User: The target is a pentapeptide repeat-containing protein from Nostocaceae: MSQHLSSKELGELFFEIDSQPSLKLSELAKTAGLSLAEDYIGADLSDEDLSEDNLSNANFTGANLSNAKLHKTNLSGAILNNADLRNANLSDSNLSDTDLSNANLSGANLFHANLNNSNLKNANLRLR

The starting nanobody, numbered sequentially, is: EVQLVESGGGLVQPGGSLRLSCAASGRTSSIDVMAWFRQAPGQEREFVAGIIIEYETKLYADSVRGRFTNSRDNSKNTLYLQMNSLRAEDTAVYYCAALVDLDGGDPHDPDDYDYWGQGTLVTVSS

The predicted pose of the binder on its target:
């Protein structure tokens, strides 16, 4: 089972998402036979609009989510260890029960995010 | 130099309510997180609720979610904990804590907090 999608495979997914405003990564991944738990480790999702999607329990270990739009996204239980979330918009997102250890959240917008039971040890959360 | 003073503890029957207050004074403009922890006899200090002030992000332990509500008075440096539907297992000394620089820290980890109040006792007894 593949642990990683290639940059080309991801580009094709996000081209399709960008062309259909209501299409979500969770729906497209399901249609393509991909697993949110396994197939997005290390993925380049920078600048992507993932707002209002259900990405619970997704494995984004080491993923690049810099500048991603994650407004109102359900990420509960997601693994975001070592993920790059610089300048991501995580406002009103559900980050409960996530592993955000060693993630880079500098410049991220966490306004009203749910961080209950999250692991933020060694995360970069420069607020000043 | 931040000082934290808790108030509002007391004796209450199961199912009852209490409201705790934590007044912060001193150099409070540099505080990133204010939180409540509790410690029952023979147990380690555990996270109860908190707020990341810049983003107004509210945090709750699973054991209190839905029963406790934290809030902050924007005109004061005061953190409140409204505790409803109290149970015997909520009996503990409740501590207010402040974390100055969240960068690299975990708001759920008591070891990352810089300032602590003296605590207020909450006893839930039938």
């Amino acid at each position: 089972m593949s642990q990683h999608l290639s940059s080309k495979e991801l580009g094709e997914l996000f081209f399709e998402i960008d062309s259909q405003p209501s299409l979500k990564l969770s729906e497209l991944a399901k249609t393509a036979g991909l697993s949110l738990a396994e197939d997005y480790i290390g993925a380049d999702l920078s600048d992507e609009d993932l707002s209002e999607d259900n990405l619970s329990n997704a494995n984004f270990t080491g993923a690049n989510l810099s500048n991603a739009k994650l407004h109102k996204t359900n990420l509960s239980g997601a693994i975001l260890n070592n993920a790059d979330l610089r300048n991501a918009n995580l406002s009103d997102s559900n980050l409960s029960d996530t592993d955000l250890s060693n993630a880079n959240l500098s410049g991220a917008n966490l306004f009203h995010a749910n961080l209950n039971n999250s692991n933020l040890k060694n995360a970069n959360l420069r607020l000043r | 130099e931040v000082q934290l003073v808790e108030s509002g503890g007391g004796l209450v029957q199961p199912g009852g309510s209490l409201r705790l207050s934590c007044a912060a004074s001193g150099r409070t403009s540099s505080i990133d997180v204010m939180a409540w922890f509790r410690q029952a006899p023979g147990q380690e200090r555990e996270f109860v609720a908190g707020i990341i002030i810049e983003y107004e992000t509210k945090l709750y332990a699973d054991s209190v979610r839905g029963r406790f509500t934290n809030s902050r008075d924007n005109s004061k440096n005061t953190l409140y904990l409204q505790m409803n539907s109290l149970r015997a297992e909520d009996t503990a000394v409740y501590y207010c804590a402040a974390l100055v620089d969240l960068d690299g820290g975990d708001p759920h980890d008591p070891d990352d907090y810089d300032y602590w109040g003296q605590g207020t006792l909450v006893t839930v007894s039938s």

All structures and effects on binding are computational judgments from modelled interfaces, not measurements.

In the binder's CDR3, Asp103 touches target Leu125 and Arg126 and hydrogen-bonds to the Leu125 backbone, while Gly105 grazes target Leu120 and Lys121. Would p.Asp103Ser with p.Gly105Leu likely compromise the hold?

Expert: Yes, likely, and no reliable pose emerges. Either the lost carboxylate or the added bulk could be responsible. The starting design remains the incumbent.

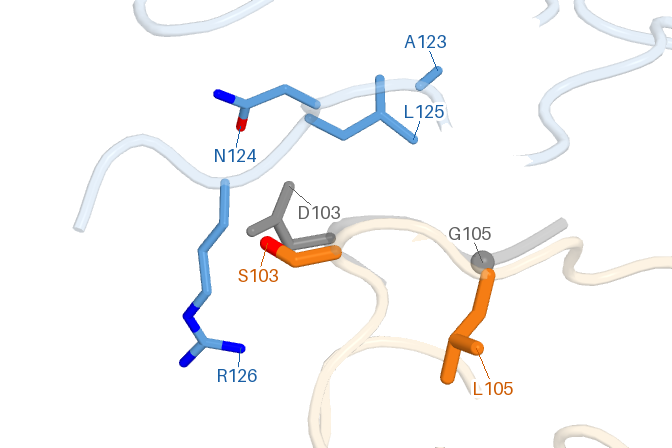
Replacements p.Asp103Ser and p.Gly105Leu near target Leu125 and Arg126, with old side chains gray, new ones orange and target residues blue. Throughout, dashed lines are the polar contacts of just the one model drawn; only those that persist from model to model count as bonds in the text.

User: CDR3's Leu102 rests against target Leu125 and Leu127. Does p.Leu102Asp with p.Asp103Asn weaken or strengthen binding?

Expert: It weakens predicted binding and leaves the pose uncertain. A charge beside leucines could be costly, as could neutralizing position 103.

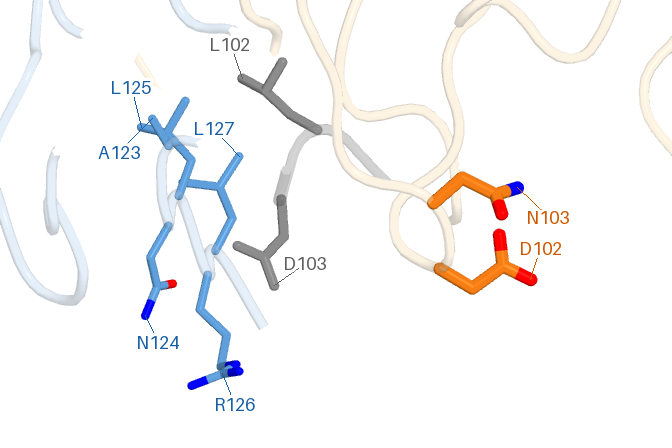
Replacements p.Leu102Asp and p.Asp103Asn, overlaid on the earlier pose, near target Leu125, Arg126 and Leu127.

User: CDR2's Tyr55 contacts target Leu110, Phe111 and Leu127 and hydrogen-bonds to the Ala108 and His112 backbones. CDR3's Asp109 forms a salt bridge with target Lys121. Does binding survive p.Tyr55Ile with p.Asp109Ser intact?

Expert: No, it is expected to weaken. The variant cannot be placed dependably, and losing either the ring or the salt bridge might explain that.

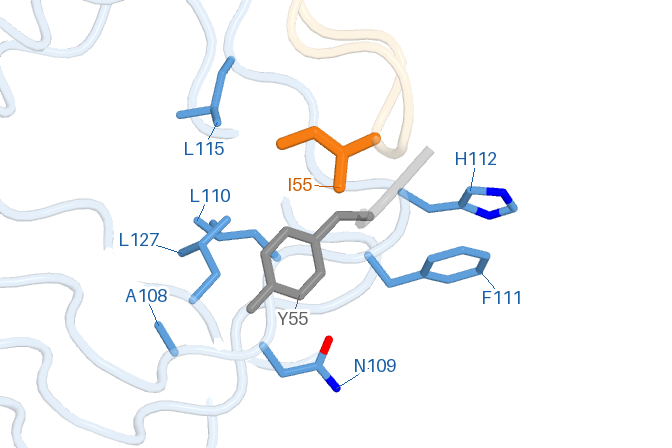
Replacement p.Tyr55Ile near target Leu110, Phe111 and Leu127.

User: CDR1's Asp32 touches target Leu127 and pairs with Arg128. Evaluate p.Asp32Leu with p.Tyr55Phe: better binder, worse or equivalent?

Expert: Worse, by prediction, with no trustworthy pose. Leucine cannot form the salt bridge and phenylalanine lacks the hydroxyl, but this variant cannot separate those effects.

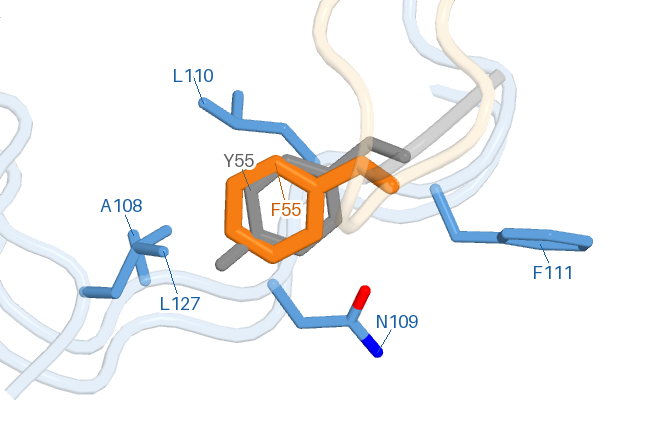
Replacement p.Tyr55Phe near target Ala108, Leu110 and Phe111.

User: Would p.Leu102Trp alone, at the contact with target Leu125 and Leu127, likely loosen the hold?

Expert: Yes, probably, and the pose is unresolved. Tryptophan is hydrophobic too, so the trouble may be its size and shape.

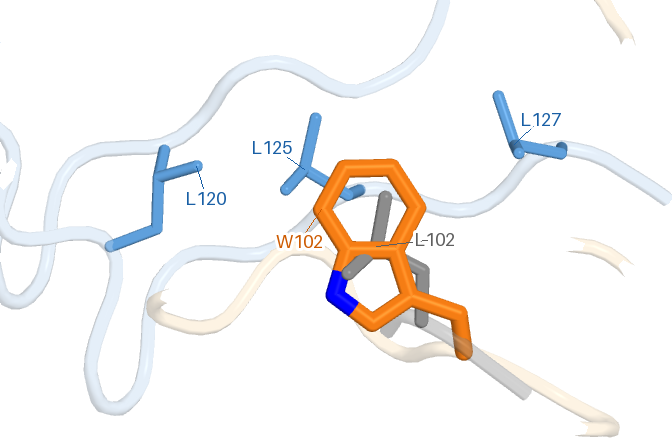
Replacement p.Leu102Trp, overlaid on the earlier pose, near target Leu120, Leu125 and Leu127.

User: Returning to the residues facing target Arg128 and Phe111, does p.Asp32Glu with p.Tyr55Phe weaken or strengthen binding?

Expert: Neither; predicted binding is about steady, so the incumbent stays. Binder Glu32 still touches target Leu127 but lacks the salt bridge. Binder Phe55 loses the bond to target Ala108, keeps its other contacts and adds Asn109. Only position 32 differs from the previous pairing, which implicates leucine there.

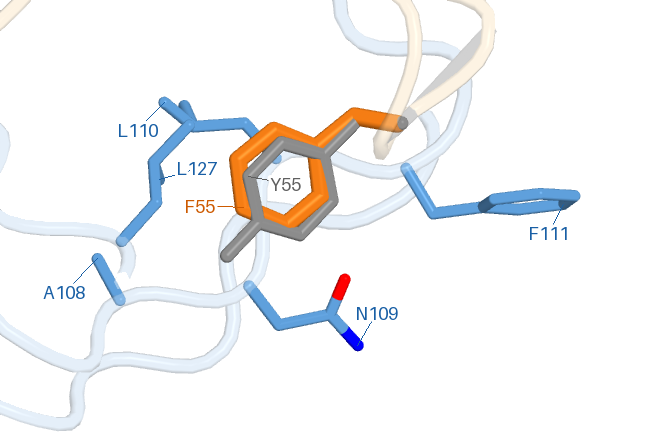
Replacement p.Tyr55Phe near target Asn109, Leu110 and Phe111.

User: Does binding survive p.Asp103Phe, beside target Leu125 and Arg126, intact?

Expert: No, it weakens in the model, with no convincing placement. This single replacement suggests that aspartate matters, as a phenyl ring cannot supply its hydrogen bond or charge.

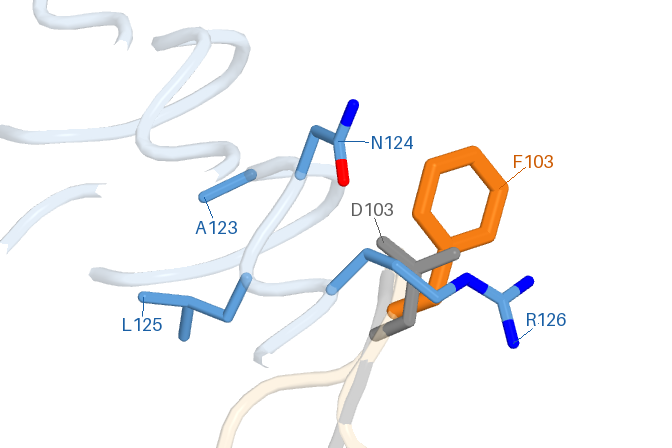
Replacement p.Asp103Phe near target Asn124, Leu125 and Arg126.

User: Evaluate p.Gly105Ser, where glycine skims target Leu120 and Lys121: better, worse or equivalent?

Expert: Roughly equivalent, as computed. Serine only brushes target Leu120, Ala123 and Leu125, and some hydrogen bonds elsewhere disappear. A small side chain seems tolerated, but the incumbent keeps glycine.

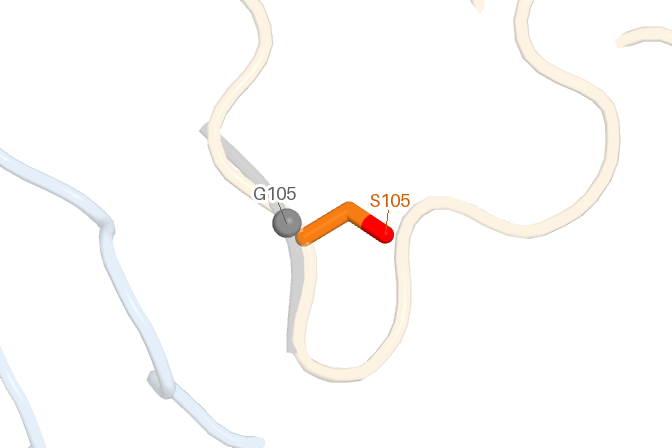
Replacement p.Gly105Ser, with no target residue close enough to draw.

User: CDR1's Ser30 lightly touches target Arg128, and CDR2's Leu59 lies against target Leu115. Would p.Ser30Asp with p.Leu59Ser likely compromise the hold?

Expert: Unlikely; it would probably tighten, making this variant the incumbent. The backbone of binder Asp30 bonds to target Arg128, while binder Ser59 retains the contact with target Leu115 and hydrogen-bonds to its backbone. These gains may outweigh losses elsewhere, including binder Glu56's contact with target Phe111, though neither replacement can be credited alone.

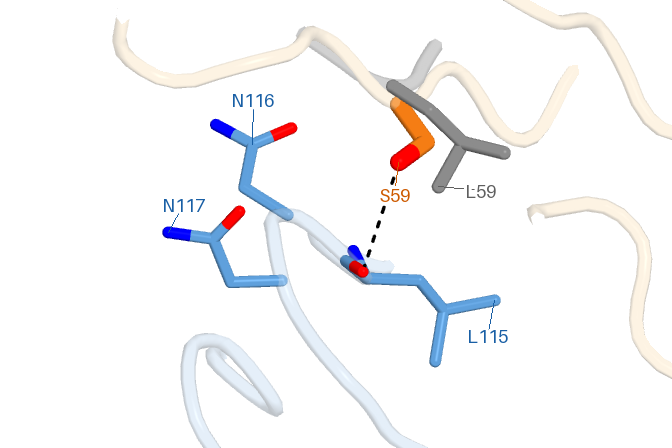
Replacement p.Leu59Ser near target Leu115, Asn116 and Asn117.

User: CDR3's His108 touches target Ser118 and hydrogen-bonds to its backbone. Does p.His108Phe weaken or strengthen binding?

Expert: It is predicted to weaken it, and the pose is doubtful. Phenylalanine lacks the ring nitrogens that presumably suit this backbone contact.

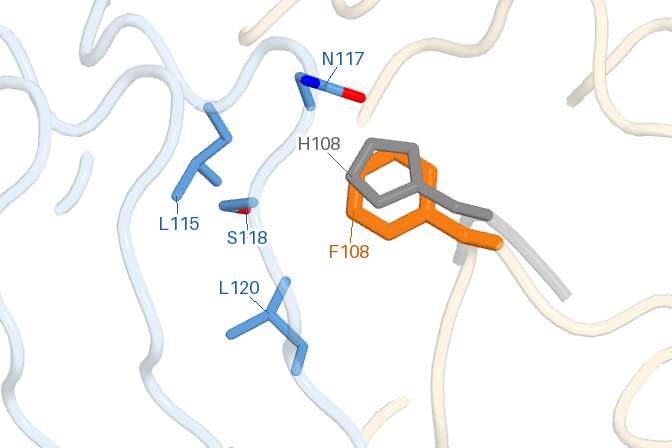
Replacement p.His108Phe near target Asn117, Ser118 and Leu120.

User: Binder Ser59 now touches and bonds to target Leu115. Does binding survive p.Ser59Gly intact?

Expert: No, predicted binding falls sharply, without a credible pose. Both leucine and serine give Leu115 a side chain to rest against, whereas glycine offers none and may make the binder's backbone too flexible.

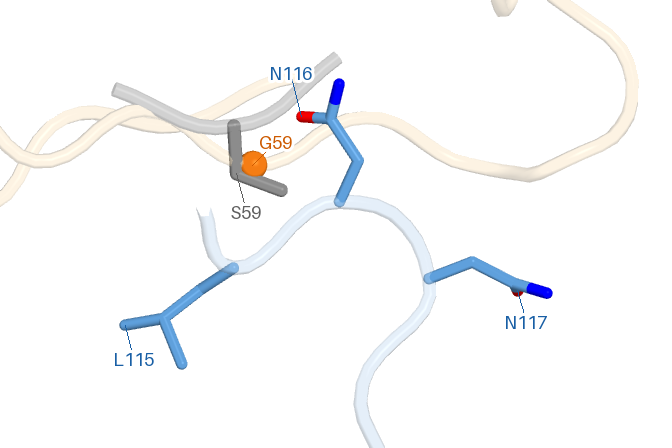
Replacement p.Ser59Gly near target Leu115, Asn116 and Asn117.

User: Binder Asp103 now contacts target Asn124, Leu125 and Arg126. Evaluate p.Asp103Arg: better, worse or equivalent?

Expert: Worse in the model. Arginine touches only target Arg126, losing the bond to Leu125 and bringing like charges together. Every replacement tried here removes the carboxylate, which may be the common cost.

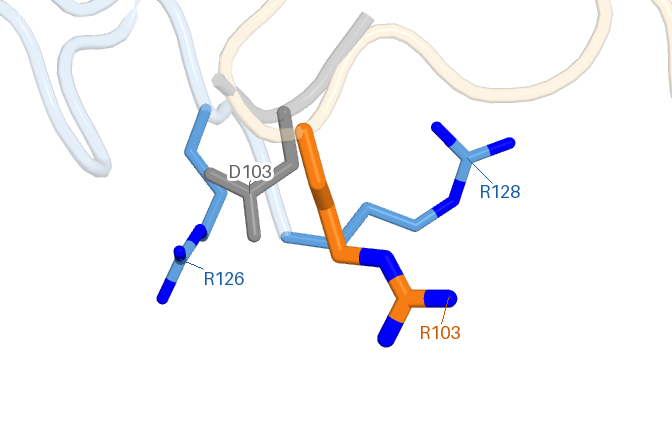
Replacement p.Asp103Arg near target Arg126 and Arg128, with the old binder overlaid on the new pose.

User: CDR2's Thr57 hydrogen-bonds to the backbone of target Leu110 and touches Ala113 and Leu115. Would p.Thr57Tyr likely compromise the hold?

Expert: Yes, likely severely, and no dependable arrangement appears. A large ring probably does not fit so near the target's backbone.

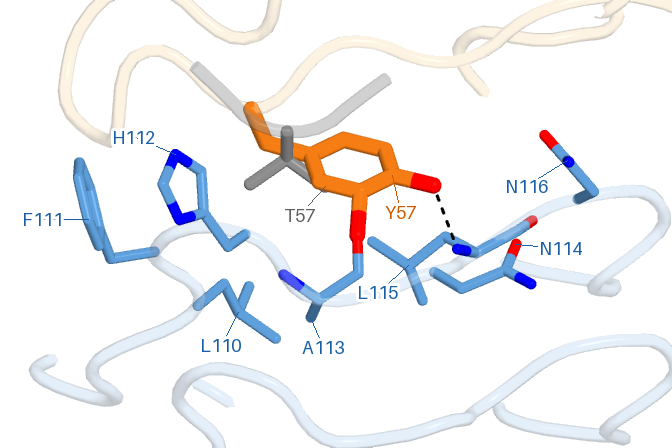
Replacement p.Thr57Tyr near target Leu110, Ala113 and Leu115.

User: Does p.His108Tyr, at the hydrogen bond to target Ser118, weaken or strengthen binding?

Expert: It greatly weakens predicted binding, leaving the placement unclear. Tyrosine can hydrogen-bond, but from farther out. Together with phenylalanine, this suggests the site needs histidine's compact, polar ring.

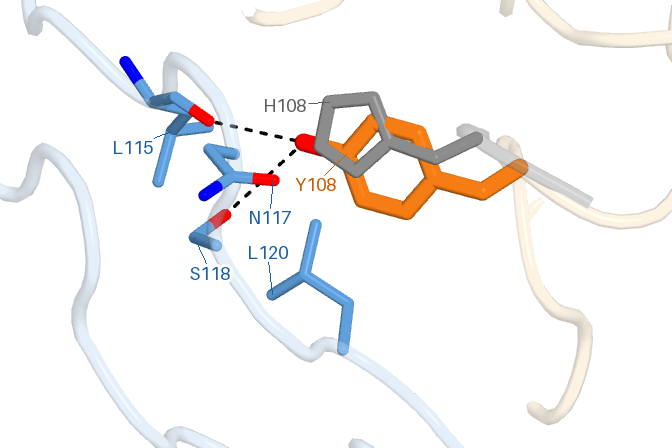
Replacement p.His108Tyr near target Asn117, Ser118 and Leu120.

User: Binder Tyr55 still bonds to target Ala108 and lies against Asn109, Leu110, Phe111 and Leu127. Does binding survive p.Tyr55Phe alone intact?

Expert: Yes, and it is predicted to improve, so this becomes the incumbent. Phenylalanine gives up the Ala108 bond while preserving the packing and the backbone bond to target His112. The hydroxyl seems dispensable on this largely hydrophobic patch, though the contacts alone do not explain the gain.

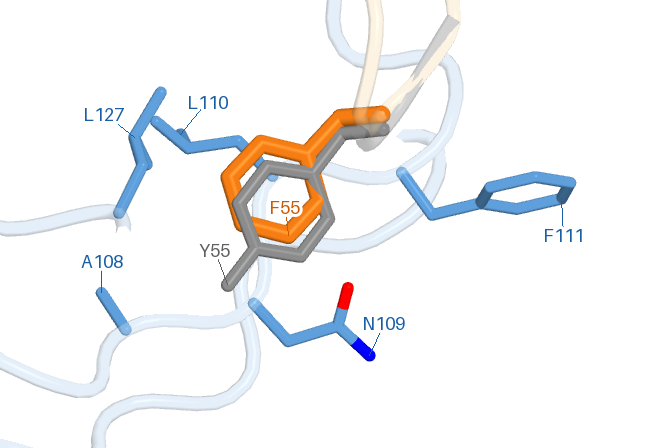
Replacement p.Tyr55Phe near target Leu110, Phe111 and Leu127.

User: Evaluate p.Thr57Ala, where threonine bonds to target Leu110 and touches Ala113 and Leu115: better, worse or equivalent?

Expert: A much better binder, by prediction, and the new incumbent. Alanine keeps only the contact with target Ala113, but binder Ile52 now reaches target Leu115, and binder Lys58 pairs backbone to backbone with target Ala113. Despite some lost CDR3 contacts, the smaller side chain may let CDR2 settle closer, which also fits tyrosine's result.

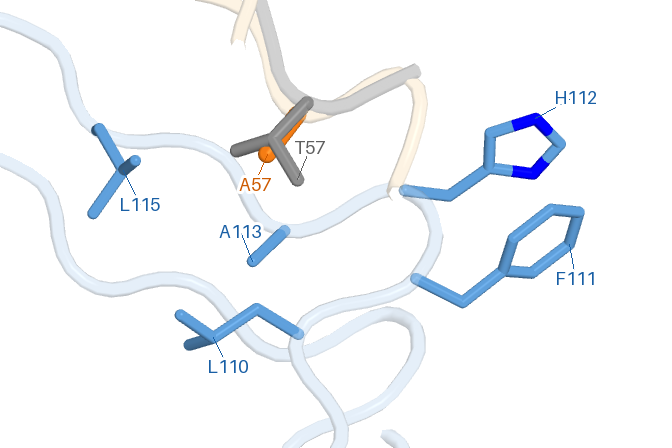
Replacement p.Thr57Ala near target Leu110, Ala113 and Leu115.

User: Which design is best overall?

Expert: The incumbent carrying p.Ser30Asp, p.Tyr55Phe, p.Thr57Ala and p.Leu59Ser has a confidently modelled interface and is predicted to bind far better than the start: EVQLVESGGGLVQPGGSLRLSCAASGRTSDIDVMAWFRQAPGQEREFVAGIIIEFEAKSYADSVRGRFTNSRDNSKNTLYLQMNSLRAEDTAVYYCAALVDLDGGDPHDPDDYDYWGQGTLVTVSS

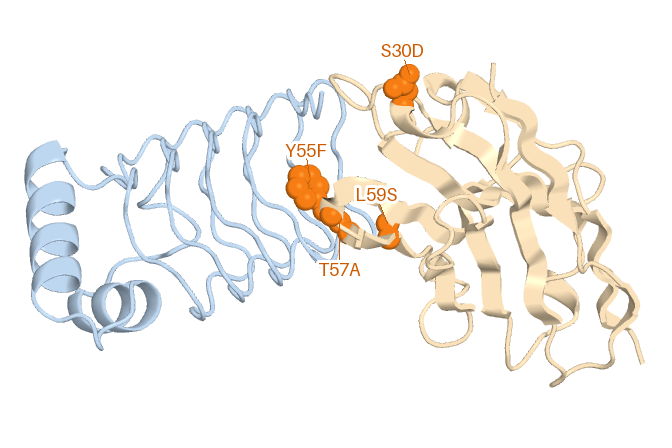
The final complex, with the target pale blue, the binder pale orange and changed side chains as orange spheres.

User: What does this target want from a binder?

Expert: In CDR2, the predictions favor phenylalanine at 55 against target Leu110, Phe111 and Leu127. They favor alanine at 57, apparently letting binder Lys58 pair with the target's backbone, and serine at 59 bonding to target Leu115.

In CDR3, they favor leucine at 102 against target Leu125, aspartate at 103 bonding to Leu125 and forming a salt bridge with Arg126, and histidine at 108 for target Ser118. Binder Asp32 and Asp109 pair with target Arg128 and Lys121, and the backbone around binder Asp30 also holds Arg128, though these positions are changed only in combination.

The predictions argue against bulky rings at 57, 102 and 108, glycine at 59, leucine at 32, and giving up the acid at 103.